Biochemist: How does an antibody grip a helical surface where charged side chains sit right beside nonpolar ones? That is the problem posed by this site on a DUF739 family protein from Catenibacterium sp.

The target sequence is: MNEEISFDYSSLRGKIIEQFGTIKNFSEKWGHSYNTVSRKLNNKVSFSLQDIKETSKLLNIEPDEVPKYFFNLKVYKNKL

The starting antibody Fv is: VH: QVQLVQSGAEVKKPGESVKVSCKASGYTFTDYSIHWVRQAPGQGLEWMGWINPRNGNTQYNEKFKGRVTITADKSTSTAYMELSSLRSEDTAVYYCARFGENDAYWGQGTTVTVSS VL: DIQMTQSPSSLSASVGDRVTITCKASQNIDDNLAWYQQKPGKAPKLLISSASRLQSGVPSRFSGSGSGTDFTLTISSLQPEDFATYFCQQYEDFPMTFGQGTKVEIK

Computed backbone of the complex, before any changes:
């Protein structure tokens, strides 16, 4: 019910769709299951530093763009 | 501003091939895949395949496997779709498209008519 | 292949009507669903991505909902410019597939 602070992966997801057509195709090219990649994009499992390195190479993300794609803080209001 | 400009209408006979071009402008060509979709008269949309222009990776709808070839020329920012062994049921409008979740851009369409 | 089934295939409506179009996927596609509008002689126009994300420049009377297999496009108050054909598209897996379309006509 209450959401803690998490990352907004909408830009990363968008870049995946733009370049690979589907998240499933991207997952195959990265070498991970669709379920694993989907869970990372939905804040169920974090992206490791190695994950960020590998996906940035696949998507041609420059080092100065990494914060936009992986560290875009998502803010939620808690209701009590 | 993003544009996809396709080559002009084609009239073909059965058994011939057609090659449709799609010139992209207004963005970095290698950052986006190009998809090909056709629409027969009075029919729905049918995905034919796609290309990633950065690495040349493609996939095709199995319905067209063996007849469709999709290529891209990075130096001219142009994608191509070639359909071989044409049949009358290949008569359609052929679109190139740049799909995305923030926007989508479609070429103006290329009418291909296959008649004897 | 993931089949997309739209209903209805056509409908007649008046300006101001609330219009609902449904799209059903043959298997789970999460929220990998787009809605397009197409007018005669024109390429499709993206209205909604990710099942519910309204595109920039698209009027707020358009909305999308659903996830998994069942999806809905709603036009809350139909306007004269909304008479068109509407398609859903799944982008969960290749081949990408479209619904057969719903033609919205003047009553």
């Amino acid at each position: 019910m209450n959401e803690e602070i998490s990352f907004d992966y909408s830009s990363l997801r968008g870049k995946i769709i733009e370049q690979f057509g589907t998240i499933k195709n991207f997952s195959e090219k990265w070498g991970h299951s669709y379920n694993t990649v989907s869970r990372k994009l939905n804040n169920k499992v974090s992206f490791s530093l190695q994950d960020i390195k590998e996906t940035s190479k696949l998507l041609n993300i420059e080092p100065d763009e990494v914060p936009k794609y992986f560290f875009n803080l998502k803010v939620y209001k808690n209701k009590l | 501003q993003v544009q996809l400009v396709q080559s002009g209408a084609e009239v073909k006979k059965p058994g011939e091939s057609v090659k449709v071009s799609c010139k992209a402008s207004g963005y970095t060509f290698t950052d986006y895949s190009i998809h090909w979709v056709r629409q027969a008269p009075g029919q729905g949309l049918e995905w034919m395949g796609w290309i990633n222009p950065r690495n040349g990776n493609t996939q095709y709808n199995e319905k067209f496997k063996g007849r469709v070839t999709i290529t891209a020329d990075k130096s001219t920012s142009t994608a191509y779709m070639e359909l071989s062994s044409l049949r009358s049921e290949d008569t359609a409008v052929y679109y190139c498209a740049r799909f995305g979740e923030n926007d989508a851009y479609w070429g103006q369409g290329t009418t291909v008519t296959v008649s004897s | 292949d993931i089949q997309m089934t739209q209903s209805p295939s056509s409908l007649s409506a008046s300006v101001g009507d609330r219009v609902t179009i449904t799209c059903k996927a043959s298997q789970n596609i999460d929220d990998n669903l787009a809605w397009y509008q197409q007018k005669p002689g024109k390429a499709p126009k993206l209205l909604i991505s990710s099942a519910s994300r309204l595109q920039s420049g698209v009027p707020s009377r358009f909305s999308g909902s659903g996830s998994g297999t069942d999806f809905t496009l709603t036009i809350s108050s139909l306007q004269p410019e909304d008479f068109a054909t509407y398609f859903c598209q799944q982008y969960e897996d290749f081949p990408m597939t479209f619904g057969q379309g719903t033609k919205v006509e003047i009553k």

Structural biologist: It has to cover the nonpolar patches without stranding polar groups. Every structure and outcome here is a computed prediction, not an experimental measurement. Numbering runs sequentially along each chain; antibody residues carry VH or VL, and all others are the target's.

Biochemist: VH N52 hydrogen-bonds to the backbone of Q19. What does VH N52E do?

Structural biologist: It is predicted to bind much more weakly. The glutamate only grazes Q19, and although VH W50 now contacts that residue, the hydrogen bond is gone. A longer, charged side chain probably cannot replace the short amide.

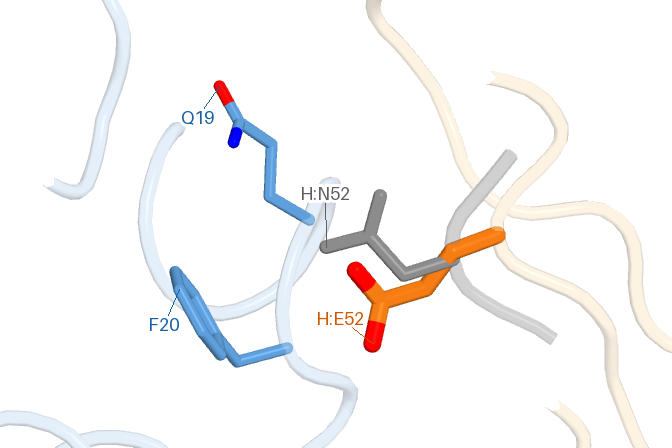
VH N52E beside target Q19 and F20, with the old side chain gray, the new one orange and target residues blue. Here and below, any dashes link polar atoms that lie close in one sampled model; the description keeps to bonds found in a majority of the models.

Biochemist: VL M96 rests against G21. How does VL M96N fare?

Structural biologist: The calculation disfavors it. The asparagine hydrogen-bonds to the G21 backbone, and new bonds join VH S33 to the Q19 backbone and VL D30 to S38. These may not repay the cost of putting a polar group in a nonpolar spot.

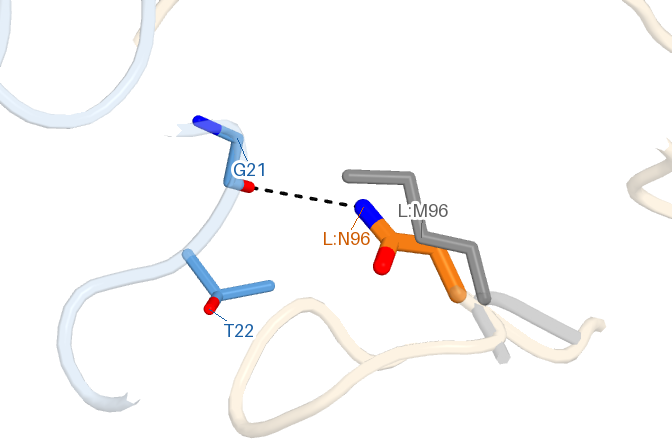
VL M96N with target G21 and T22.

Biochemist: Take VH W50I, R54E and F99N together. VH W50 lies against F20, VH R54 hydrogen-bonds to Q19 and contacts N60, and VH F99 brushes E18.

Structural biologist: This mutant is computed to be unfavorable. All three new side chains make only faint contact, and VH S33 trades a hydrogen bond to the E18 backbone for one to the Q19 backbone. Losing the aromatic contact or the arginine's bond could be responsible, but the changes cannot be separated.

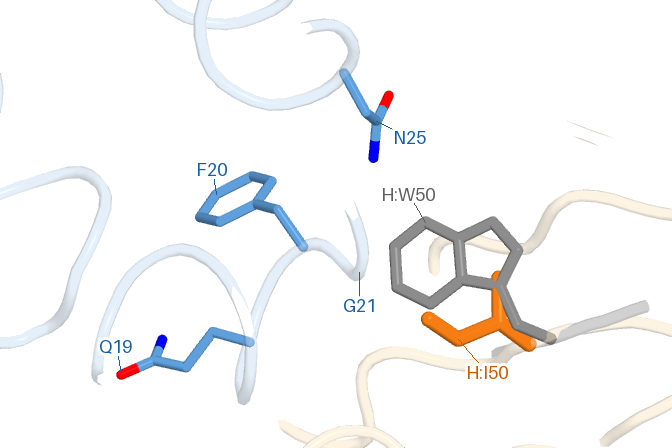
VH W50I with target Q19, F20, G21 and N25.

Biochemist: And VH Y32N, where the tyrosine leans on E18?

Structural biologist: It is predicted to destabilize the complex greatly. The asparagine still meets E18, but VH E101 loses its salt bridge to R13 and its contact with I17, and VH R54 leaves N60. Despite new contacts elsewhere, this suggests the ring helps position the surrounding loops.

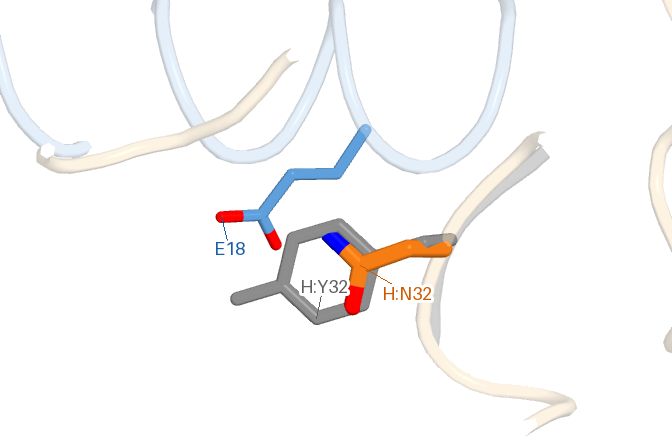
VH Y32N with target E18.

Biochemist: What about combining VH S33R, VH N52S and VL Y91D? VH S33 bonds to the E18 backbone and touches Q19, VH N52 bonds to the Q19 backbone, and VL Y91 contacts I17.

Structural biologist: The combination is strongly disfavored by the calculation. No reliable binding arrangement emerges, so its contacts are unknown. Crowding by arginine or a charge beside I17 might hurt, but no single change can be blamed.

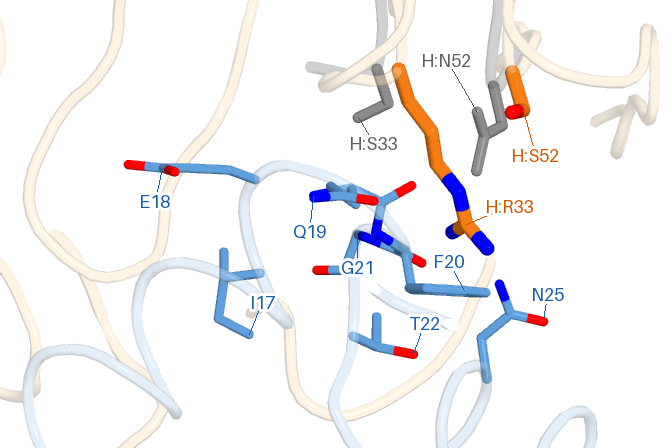
VH S33R and N52S, laid onto the earlier design's pose, with target I17 through T22 and N25.

Biochemist: Then VH S33T alone, at that serine bonded to E18 and touching Q19?

Structural biologist: Weaker binding is predicted. Threonine keeps the same interactions, so the contacts do not explain it. Perhaps the extra methyl group fits poorly.

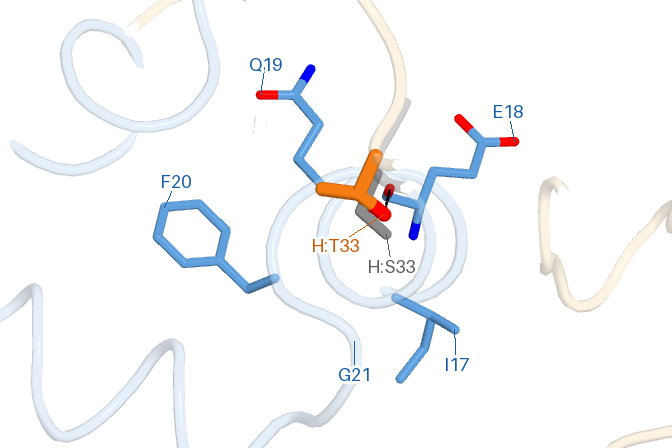
VH S33T with target I17 through G21.

Biochemist: Consider VH E101S with VL Y91W and F94S. VH E101 salt-bridges R13, both it and VL Y91 touch I17, and VL F94 covers G21, T22 and N25.

Structural biologist: That is computed to be highly unfavorable, and the placement of the antibody becomes uncertain. Removing a carboxylate and a ring while enlarging another ring may disturb several supports at once.

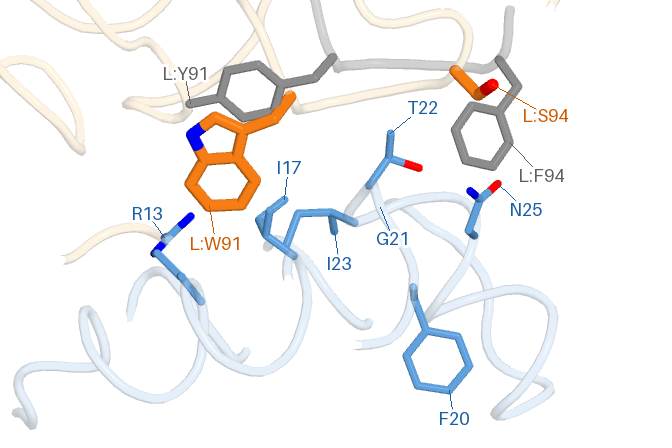
VL Y91W and F94S with target R13, I17, F20 through I23 and N25.

Biochemist: VH F99 has just a glancing contact with E18. What happens with VH F99L?

Structural biologist: It is predicted to stabilize the complex and becomes the baseline. Leucine only skims I17 and E18, while VH D103 no longer sits close to the like-charged E18. Reduced repulsion or easier loop packing could contribute, though direct contacts explain little.

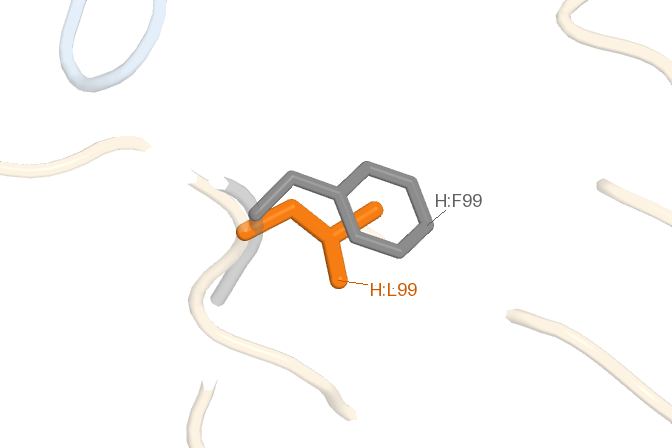
Close-up of VH F99L, with no target residue near enough to be drawn.

Biochemist: How about VL F94V, replacing the ring over G21, T22 and N25?

Structural biologist: Far weaker binding is predicted. Valine holds no lasting contact with the target, and a new hydrogen bond from VH Q59 to N25 does not compensate. It seems too short to reach this loop.

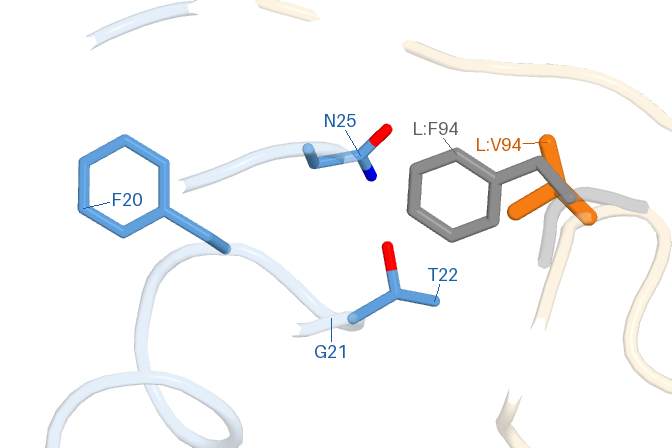
VL F94V with target F20, G21, T22 and N25.

Biochemist: VL N32 hydrogen-bonds to R13 in the baseline. What does VL N32Y bring?

Structural biologist: The calculation favors it, so it joins VH F99L in the baseline. The ring nestles against R13, I17, I23 and Y34. VL E92 exchanges its hydrogen bond to Y34 for a backbone bond with K24, and VL M96 reaches T22. Covering this largely nonpolar patch probably outweighs the lost polar bonds.

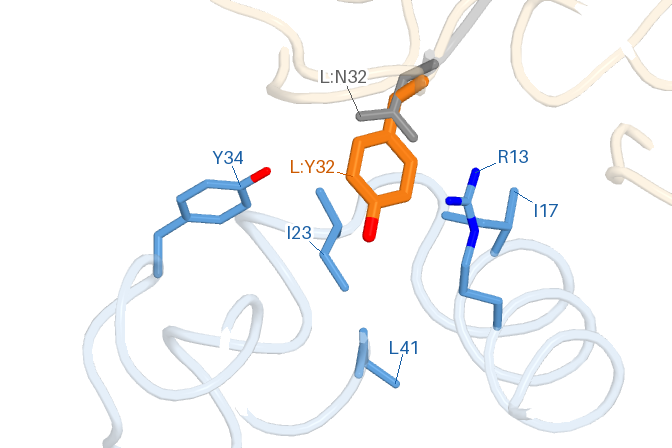
VL N32Y with target R13, I17, I23, Y34 and L41.

Biochemist: And VH D31G, where the aspartate hardly reaches Q19?

Structural biologist: Predicted binding is essentially unchanged, and the baseline stays. Glycine is equally peripheral, although VH R54 gains a hydrogen bond to the L58 backbone. The aspartate appears dispensable.

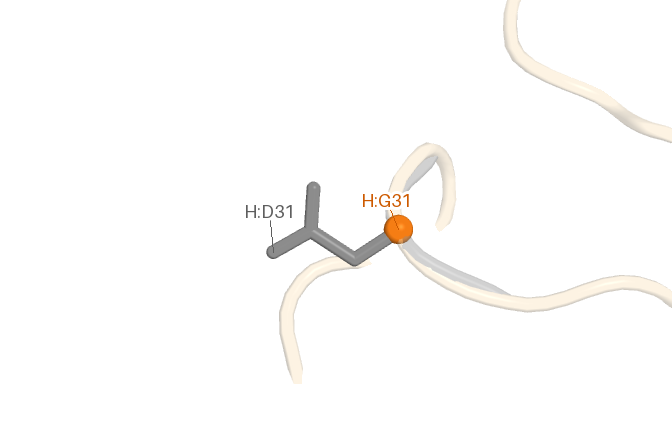
Close-up of VH D31G, with no target residue near enough to be drawn.

Biochemist: Suppose VL Y91F, E92S and F94L come together. VL Y91 touches I17, VL E92 meets Y34 and shares a backbone bond with K24, and VL F94 spans G21, T22 and N25.

Structural biologist: They are predicted to destabilize the complex severely, leaving no trustworthy geometry to inspect. Losing the VL F94 ring is a plausible factor, given the valine result, but the other changes may matter too.

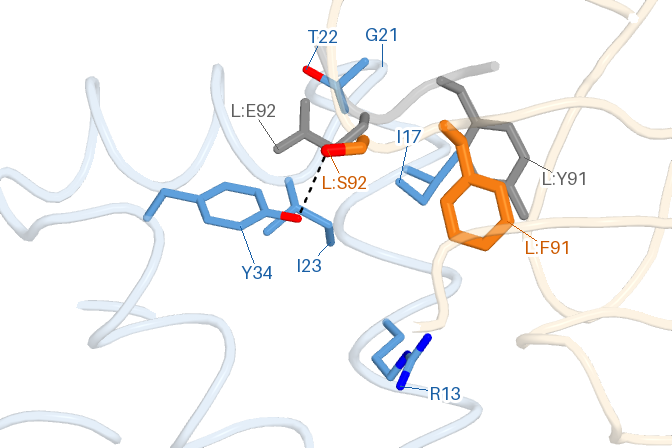
VL E92S and Y91F with target R13, I17, G21, T22, I23 and Y34.

Biochemist: What of VL Y91I by itself, at the contact with I17?

Structural biologist: It is computed to be very unfavorable. Isoleucine still touches I17, so the contacts offer no explanation. The tyrosine's flat shape or its hydroxyl may support the site in ways a branched side chain cannot.

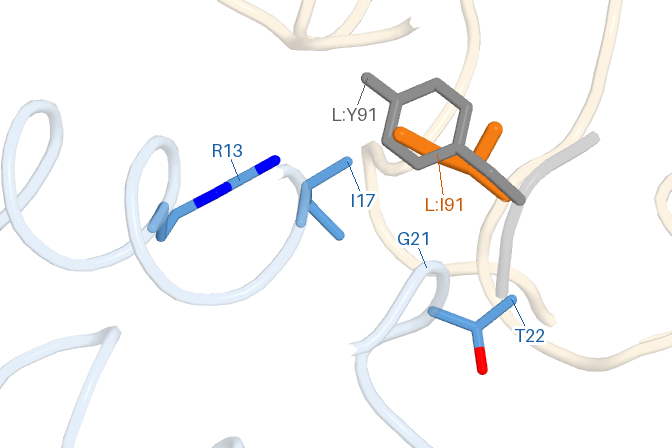
VL Y91I with target R13, I17, G21 and T22.

Biochemist: Now VH D31G with VH N102H and VL E92F. VH D31 grazes Q19, VH N102 grazes E18, and VL E92 has its Y34 contact and K24 backbone bond.

Structural biologist: This mutant is predicted to bind more tightly, and all three changes enter the baseline. VH H102 hydrogen-bonds to the S10 backbone, VL F92 lies against I23 and Y34 while keeping the K24 bond, and VH R54 again reaches the L58 backbone. Since VH D31G was neutral alone, the histidine, the phenylalanine or both probably drive the gain.

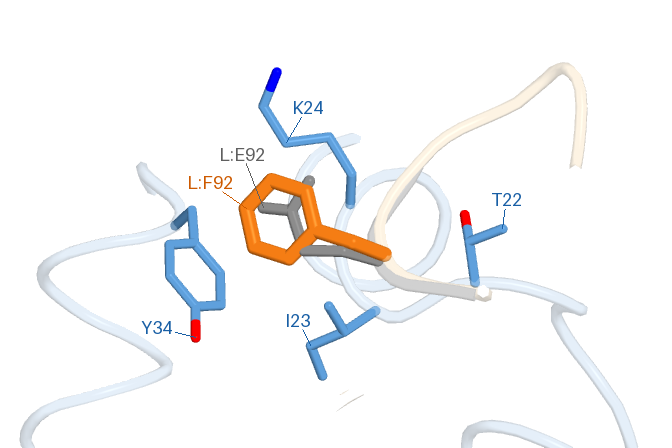
VL E92F with target T22, I23, K24 and Y34.

Biochemist: VL M96 now contacts both G21 and T22. How does VL M96L compare?

Structural biologist: The calculation rates it about level, so methionine stays. Leucine touches both residues only lightly. Set beside the asparagine result, this suggests nonpolar character matters more here than close contact.

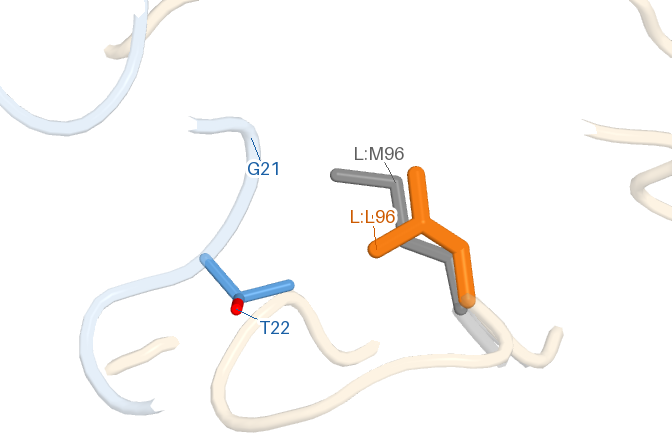
VL M96L with target G21 and T22.

Biochemist: And VL F92L, where the ring meets I23 and Y34 and the backbone bonds to K24?

Structural biologist: No real difference in binding is predicted, and phenylalanine is retained. Leucine preserves those interactions and also rests on K24. Meanwhile VL D93 loses its salt bridge to K24, and VH S33 and VH W50 lose interactions with Q19. An aromatic ring seems optional at this position.

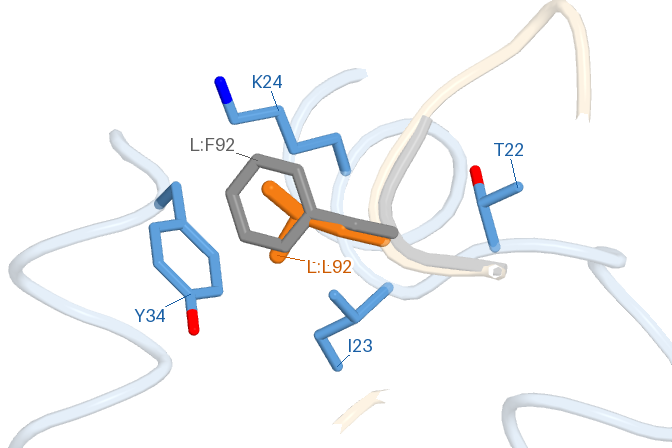
VL F92L with target T22, I23, K24 and Y34.

Biochemist: Which design comes out best overall?

Structural biologist: The one carrying VH D31G, F99L and N102H with VL N32Y and E92F. It is predicted to bind much more tightly than the start, with a confidently modelled interface.

Its sequence is: VH: QVQLVQSGAEVKKPGESVKVSCKASGYTFTGYSIHWVRQAPGQGLEWMGWINPRNGNTQYNEKFKGRVTITADKSTSTAYMELSSLRSEDTAVYYCARLGEHDAYWGQGTTVTVSS VL: DIQMTQSPSSLSASVGDRVTITCKASQNIDDYLAWYQQKPGKAPKLLISSASRLQSGVPSRFSGSGSGTDFTLTISSLQPEDFATYFCQQYFDFPMTFGQGTKVEIK

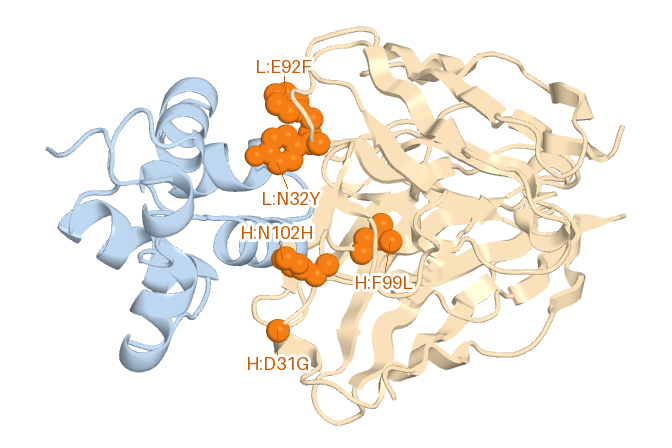
The whole final complex, with the target pale blue, the binder pale orange and side chains that differ from the start as orange spheres.

Biochemist: So what does this target want from a binder?

Structural biologist: The predictions favor broad nonpolar cover around I17, I23 and Y34, from tyrosines at VL 32 and VL 91 and phenylalanine or leucine at VL 92. Over G21 and T22, they favor phenylalanine at VL 94 and methionine or leucine at VL 96. Along E18 and Q19, they favor tyrosine at VH 32, with small, backbone-bonding serine and asparagine at VH 33 and VH 52, and leucine over phenylalanine at VH 99.

The best model also pairs R13 with VH E101 and VL D31, K24 with VL D93, F20 with VH W50, Q19 with VH R54 and the S10 backbone with VH H102, though none of these is tested alone. Like charges remain, with VH D103 back near E18 and VL D93 near E28.

The predictions argue against shrinking the rings at VH 32, VL 91 or VL 94, enlarging VH 33 or VH 52, and trading nonpolar contact at VL 96 for a hydrogen bond.